Interviewer: The target is an MPN domain-containing protein from a Verrucomicrobiota bacterium, with the sequence: MREALGAEAVYALVVVHNHPSGDPAPSPADLEFTRKLRDGAKVVGVLLQDHVIIGVAREGRSGYYSFKEAGYL

The starting antibody Fv, numbered sequentially along its heavy (H:) and light (L:) chains, is: VH: QVQLQQSGPELVRPGVSVKISCKGSGYTFTDYQMHWVKQSHAESLEWIGVIYPSDGYTNYNQKFKDKATMTVDISSSTAYLELARLTSEDSAIYYCARPMGDYSPFRYWGQGTLVTVSS VL: DIVMTQTPKFLLVSAGDKVTITCKASQSVAWLLTWYQQKPGQSPKLLIYYASKRYAGVPDRFTGSGYGTDFTFTISTVQAEDLAVYFCQQNFRLPATFGGGTKVEIK

Modelled complex:
């Protein structure tokens, strides 16, 4: 699976977590975590492809927030 | 002390390009995003885009995709905004801005660079 | 794009008056709403972030509230030094759009 390293394979990471409240909007901590994770992953040769926060869908609100869909990744 | 120092005002003719600089000091340049904002008049702020100095990732407001090019020079801790094929509609004050520590809010702003496109 | 509709565009008030400014987002931006103050000839200054959090050193006469689409910014007792244009901005998703601004003048 990691045999592609010598063939210039790129490892990518998607991080998913949920908010107990059901609201998928990023917290201040989620914003800081995402930046640090992106920078840390790059140091070890891994692309942070997305960070997705899972909540509960309801009228007028998506059930998730994607940093990539929001344009930040 | 975090500071964003922008290049001086530009008076240019239509059709040329201009390149604005924004030098960041007092912090690690590659740790923070750099944003650019256009102010056409006192009640008009428009987000142009963001560049990540660490790897060159960019996201442009679609309105500015064919007008603006953002680059960085890590060795000099300087971000650049190039505006192409200038018209009178490009006359504005252009700001660089850095977020507090994450993807919002813009805590630190440059002093602004006035671009005037004369006929 | 998320459109931020800011009202009113202009206020002429007396010192000591209460100022109320609203921003309405075309879709939910949760609490990712920021208020800036821009005095004449200056760059924007951060006042309120995350809808209601005052940045360090900002006087407590400035408050913000709201969640989702409807946001309110208030100056409880306006002072002469508060003459400025005020802007809201959402940072929920790019492009990070601004409201149209509110010019506050003190008679």

Designer: The structures are computed rather than measured, so every effect on binding is a prediction.

Interviewer: What does H:D31I/L:R93Y do?

Designer: Predicted affinity stays about level. In CDR-H1, H:Asp31 makes a backbone hydrogen bond to target Arg35, while isoleucine has no lasting contact. In CDR-L3, L:Tyr93 gives up the arginine's hydrogen bond to the target Glu69 backbone but packs against Tyr65 and Glu69 as well as Ala70. Added packing may offset the lost bonds. The starting design remains the current lead.

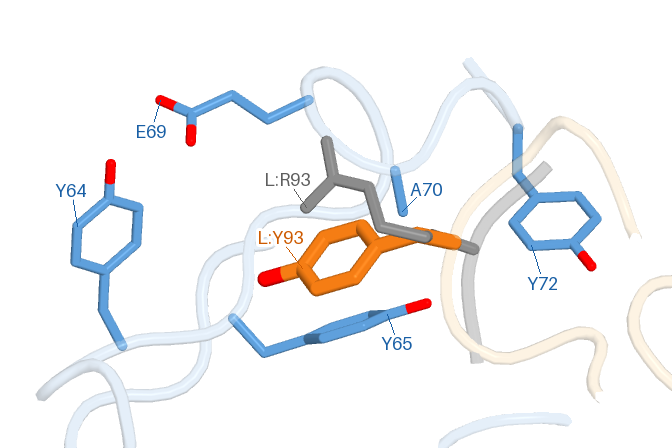
L:R93Y near target Tyr65, Glu69 and Ala70, with the old side chain gray, the new one orange and target residues blue. In every panel, a dashed line is a polar contact in that particular model; only those that persist from model to model count as bonds in the text.

Interviewer: And L:Y50V/L:L94A?

Designer: Predicted affinity decreases sharply, and the pair is dropped. In the current lead, L:Tyr50 of CDR-L2 rests on target Pro28 and Leu31, while L:Leu94 of CDR-L3 covers Gly71 and Tyr72 and bonds backbone to backbone with Ala70. Shrinking both plausibly removes support from separate patches, but the variant has no reliable modelled pose to confirm that.

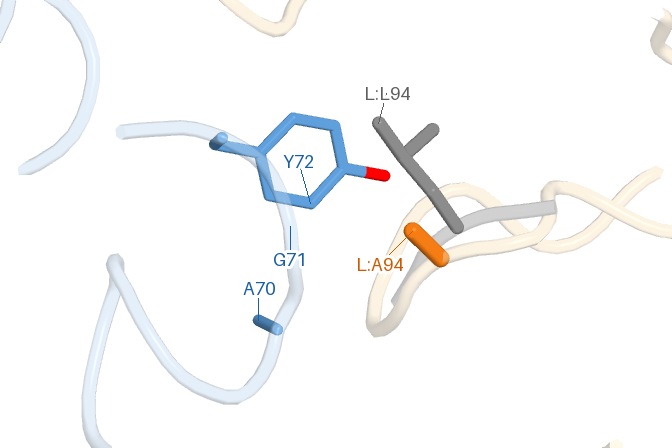
L:L94A beside target Ala70, Gly71 and Tyr72.

Interviewer: How does H:F106S/L:W31Y/L:F92Y fare?

Designer: Predicted affinity increases, making this the current lead. In CDR-L1, L:Tyr31 keeps the tryptophan's hydrogen bond to the target Pro26 backbone, and its packing shifts from Ala25–Ser27 to Pro26 and Pro28. Aromatic rings suit proline surfaces. L:Tyr92 holds target Tyr65 as phenylalanine does, and neither residue at H:106 has a steady target contact. The heavy chain also loses backbone bonds to target Arg35, so the contacts don't readily explain the gain.

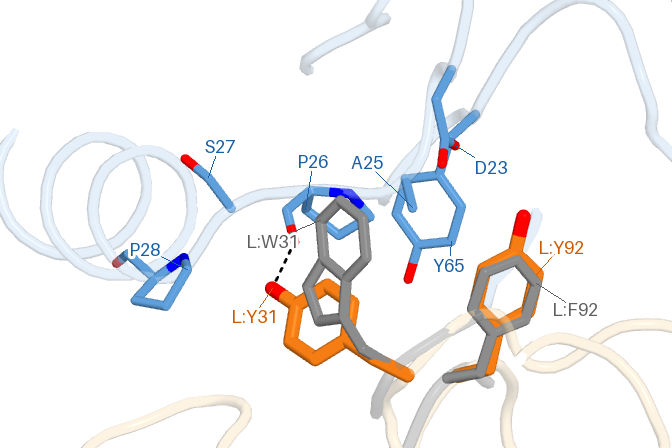
L:W31Y and L:F92Y with target Ala25 to Pro28 and Tyr65.

Interviewer: What about L:N91I/L:L94T?

Designer: There is little change in predicted affinity, so neither is kept. L:91 bonds to target Tyr72 through its backbone, which isoleucine does as readily as asparagine. L:Thr94 preserves the leucine's contacts and adds a hydrogen bond to the target Ala70 backbone. A polar side chain seems tolerable beside this exposed main chain.

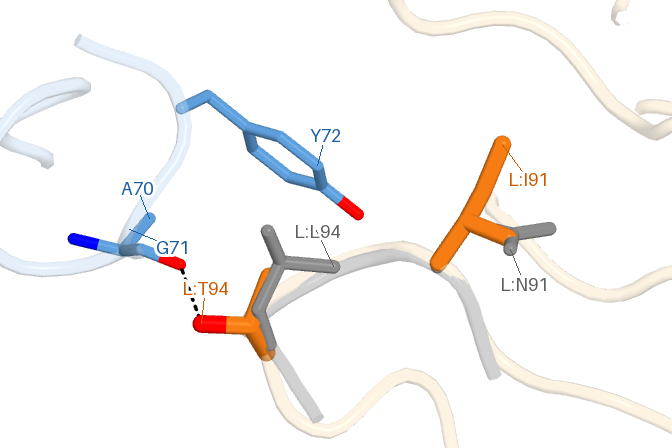
L:L94T and L:N91I beside target Ala70, Gly71 and Tyr72.

Interviewer: What happens with H:S54W/L:L32W/L:R93H?

Designer: Predicted affinity holds roughly steady, and the current lead stays. H:Trp54 in CDR-H2 adds packing on target Lys42 and Val43, and L:Trp32 extends beyond Pro26 to Leu31 and Tyr72. However, L:His93 lacks the arginine's bond to target Glu69, and the salt bridge with target Arg38 passes from H:Asp55 to H:Asp102. The gains and losses may cancel.

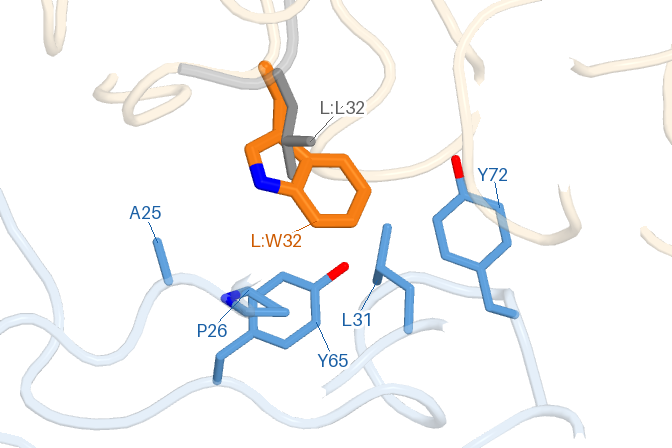
L:L32W with target Pro26, Leu31 and Tyr72.

Interviewer: And L:Y31N/L:L32V/L:Y50M?

Designer: This brings a large decrease in predicted affinity and is discarded. L:Asn31 loses the tyrosine's hydrogen bond and proline packing, L:Val32 only grazes target Pro26, and L:Met50 lies on Ser27 and Pro28 without a ring to offer. The target's proline-rich stretch probably needs broader side chains.

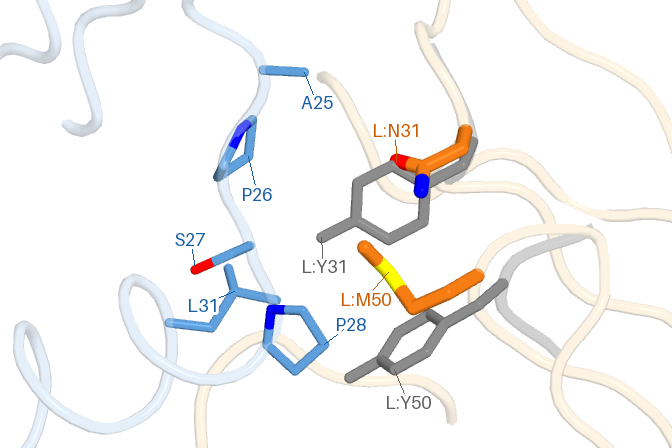
L:Y50M and L:Y31N along target Ala25 to Pro28.

Interviewer: What comes of L:Y50H/L:L94F?

Designer: Predicted affinity decreases steeply, so the current lead stands. The smaller, more polar L:His50 hardly reaches target Pro28, where tyrosine packs. L:Phe94 keeps the leucine's contacts, although H:Tyr103 in CDR-H3 loses its packing on target Thr34. Poorer cover of Pro28 is a plausible cause, but strain from the bulkier phenylalanine could contribute.

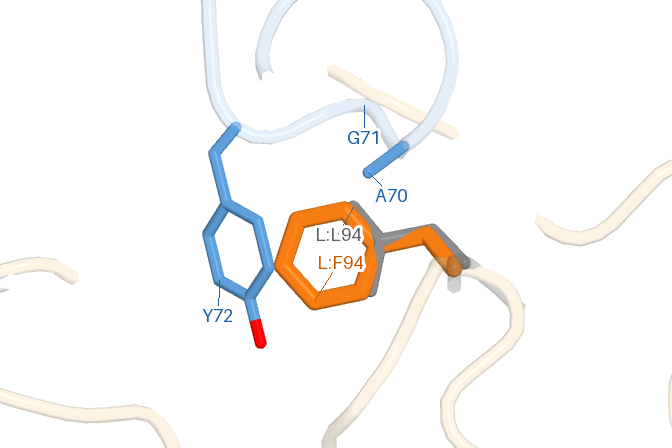
L:L94F beside target Ala70, Gly71 and Tyr72.

Interviewer: How about L:A30R/L:N91Y/L:R93H?

Designer: The decrease in predicted affinity is large, and all three are left behind. L:Ala30 only brushes target Ala25. Arginine there gains packing, a salt bridge to Asp23 and a bond to the Ser62 backbone, but sits close to the like charge of Arg61. L:Tyr91 keeps its backbone bond, L:His93 drops the bond to target Glu69, and L:Tyr31 stops packing on Pro26. Repulsion and disturbed packing may outweigh the new contacts.

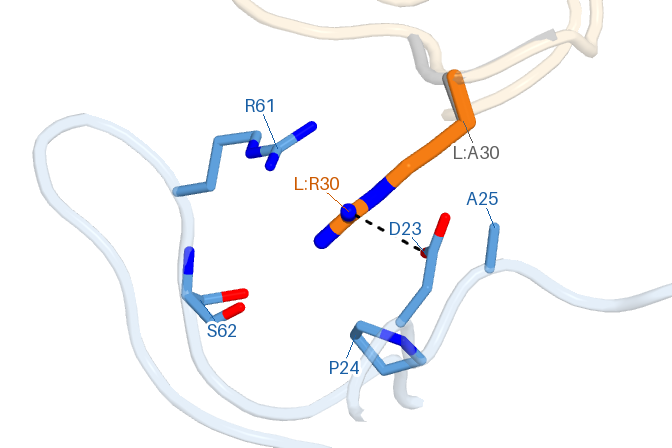
L:A30R among target Asp23, Pro24, Ala25, Arg61 and Ser62.

Interviewer: What does H:Q33Y/H:Y57I/L:L94V give?

Designer: Predicted affinity decreases markedly, and the variant is set aside. H:Tyr33 bonds to target Arg38 and the Tyr72 backbone, where glutamine makes scant contact. But H:Ile57 forfeits the tyrosine's bonds to the target Gly71 and Leu73 backbones, along with its packing. L:Val94 retains only packing on Ala70, and L:Arg93 comes away too. Both chains loosen their hold on the end of the target sequence, which likely explains the result.

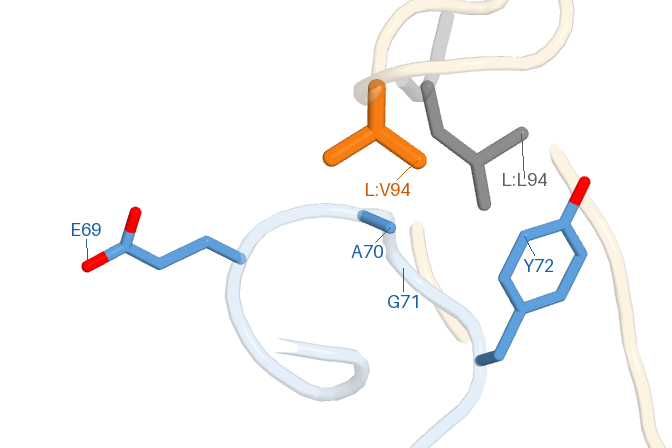
L:L94V with target Glu69 to Tyr72.

Interviewer: And H:S54Y/H:D102S?

Designer: The pair increases predicted affinity and becomes the current lead. H:Ser54 offers a backbone bond to target Lys42, whereas tyrosine packs on Asp39 and Lys42 and bonds to the Asp39 backbone. Nearby H:Tyr52 trades its bond to target Tyr72 for one to Asp39. In CDR-H3, H:Ser102 adds a hydrogen bond to target Arg35, on which aspartate only packs. A neutral hydroxyl may suit a helix that presents acidic Glu32 beside basic Arg35.

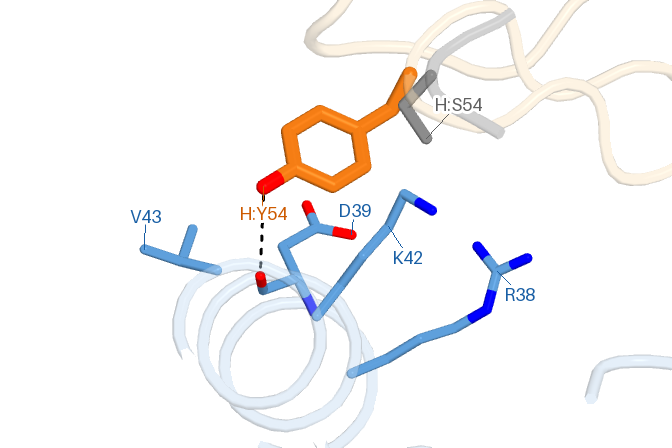
H:S54Y with target Arg38, Asp39, Lys42 and Val43.

Interviewer: What is the effect of H:Y54S/L:N91I?

Designer: Predicted affinity is essentially unchanged, so the current lead keeps H:Tyr54. Serine gives up the contacts with target Asp39 and regains its backbone bond to Lys42, while L:Ile91 maintains the bond to Tyr72. This hints that H:Ser102 matters more to the previous gain, though the light-chain mutation could mask a loss.

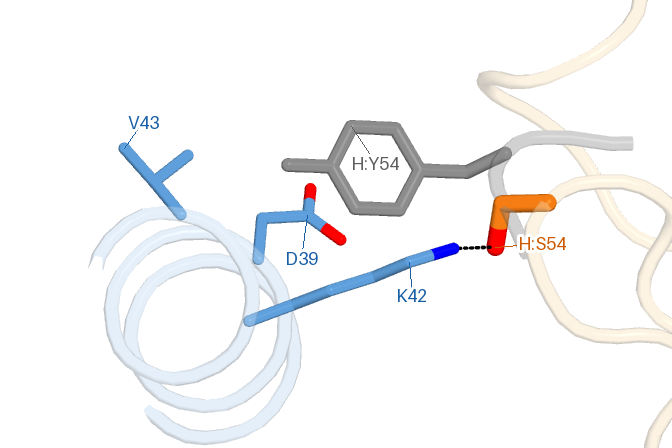
H:Y54S with target Asp39, Lys42 and Val43.

Interviewer: And L:N91I/L:L94R?

Designer: Here predicted affinity increases, and both mutations join the current lead. L:Arg94 keeps the leucine's contacts and adds a hydrogen bond to the target Gly71 backbone. Its long stem can pack while its tip donates to a carbonyl. L:Ile91 still bonds to target Tyr72. Elsewhere, H:Asp55 gains a salt bridge with target Lys42 and H:Tyr103 a bond to the Tyr72 backbone. Since L:N91I also appears in two neutral variants, arginine is the likelier contributor, but it isn't tested alone.

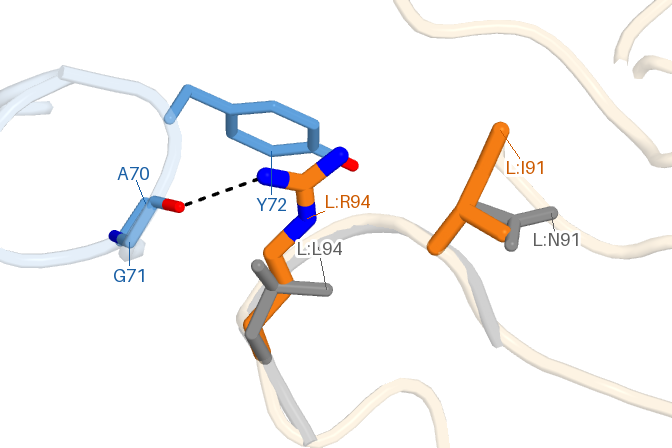
L:L94R and L:N91I beside target Ala70, Gly71 and Tyr72.

Interviewer: How does H:Y52L/L:R93Y turn out?

Designer: Predicted affinity decreases substantially, and neither is retained. H:Tyr52 lies across target Arg35, Arg38 and Asp39, bonding to the last. Leucine, shorter and without a hydroxyl, scarcely meets Arg38, and H:Tyr54 loses Asp39 too. L:Tyr93 again exchanges the bond to target Glu69 for packing on Tyr65. That mutation is tolerated in the first variant, so I suspect H:Y52L.

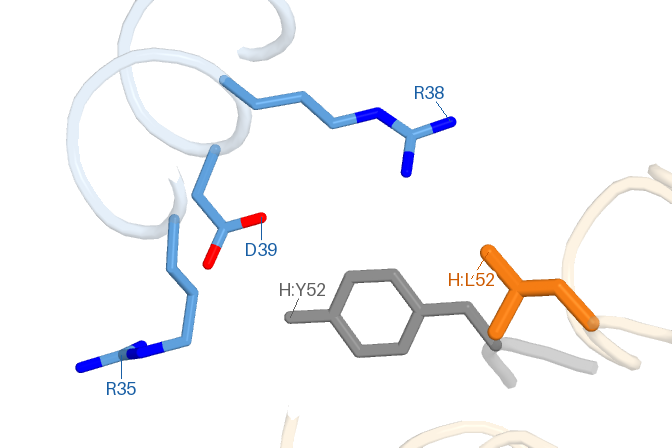
H:Y52L facing target Arg35, Arg38 and Asp39.

Interviewer: What about H:D55E/L:Y92L?

Designer: Predicted affinity shows a large decrease, leaving the current lead in place. H:Glu55 keeps the salt bridges with target Arg38 and Lys42, but loses the aspartate's packing on Lys42, and H:Tyr52 detaches from Arg38 and Asp39. L:Leu92 still holds target Tyr65 while shifting from Ala25 to Pro26. The longer acid may displace CDR-H2, or the missing ring may matter.

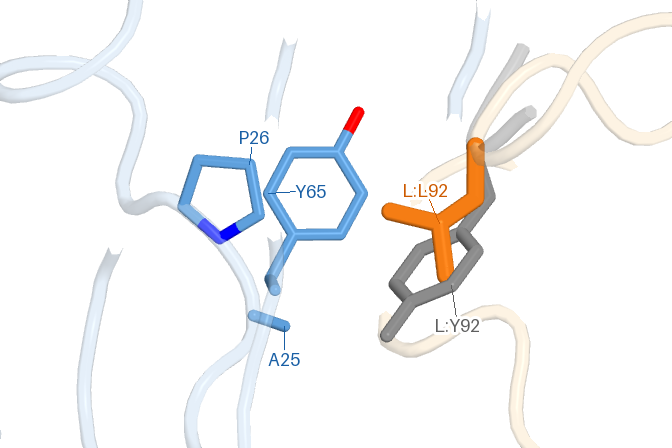
L:Y92L with target Ala25, Pro26 and Tyr65.

Interviewer: And H:Y54S/L:Y31F/L:Y92K?

Designer: They decrease predicted affinity greatly and are not kept. No dependable pose emerges, so I can only reason from the current lead. Phenylalanine lacks the hydroxyl L:Tyr31 can offer the target Pro26 backbone, and lysine puts a charge where L:Tyr92 packs on Ala25 and Tyr65. H:Y54S removes the ring lying on target Asp39, but is tolerated earlier, which points toward the light chain.

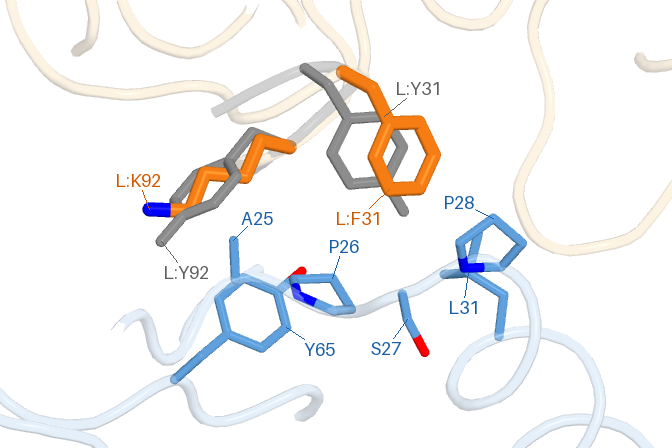
L:Y31F and L:Y92K with target Ala25 to Pro28 and Tyr65.

Interviewer: Which design is best overall?

Designer: The one carrying H:S54Y/H:D102S/H:F106S/L:W31Y/L:N91I/L:F92Y/L:L94R. Its predicted affinity is far above that of the start, and its modelled interface is confident. Its sequence is: VH: QVQLQQSGPELVRPGVSVKISCKGSGYTFTDYQMHWVKQSHAESLEWIGVIYPYDGYTNYNQKFKDKATMTVDISSSTAYLELARLTSEDSAIYYCARPMGSYSPSRYWGQGTLVTVSS VL: DIVMTQTPKFLLVSAGDKVTITCKASQSVAYLLTWYQQKPGQSPKLLIYYASKRYAGVPDRFTGSGYGTDFTFTISTVQAEDLAVYFCQQIYRRPATFGGGTKVEIK

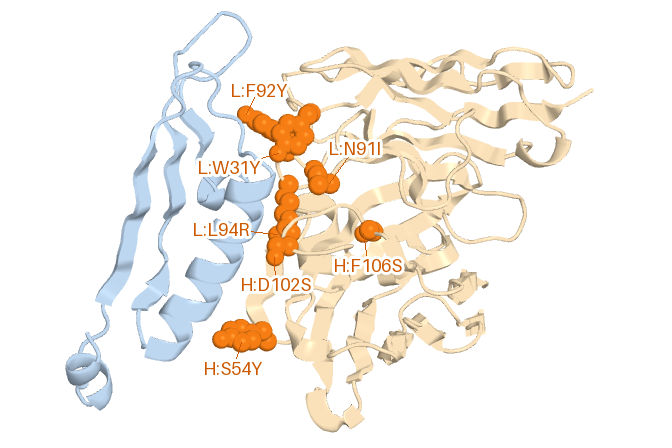
The final complex, with the target pale blue, the binder pale orange and side chains that differ from the start as orange spheres.

Interviewer: What does this target want from a binder?

Designer: Along the target helix from Leu31 to Lys42, the predictions favor tyrosines at H:52 and H:103, a short acid at H:55 bridging Arg38 and Lys42, and serine at H:102 between Glu32 and Arg35. H:54 is more permissive.

Over target Ala25 to Pro28 and Tyr65, they favor aromatics at L:31, L:50 and L:92, with a hydrogen-bond donor at L:31 and leucine or something larger at L:32.

At target Glu69 to Leu73, they favor donors that reach the backbone: H:Tyr57, H:Asn59, L:Arg93 and L:Arg94. L:91 binds through its own backbone and accepts asparagine or isoleucine.

They disfavor variants that strip the key aromatic rings, lengthen H:55 or place a positive charge beside target Arg61. Because the mutations come in groups, these preferences for single positions remain inferences.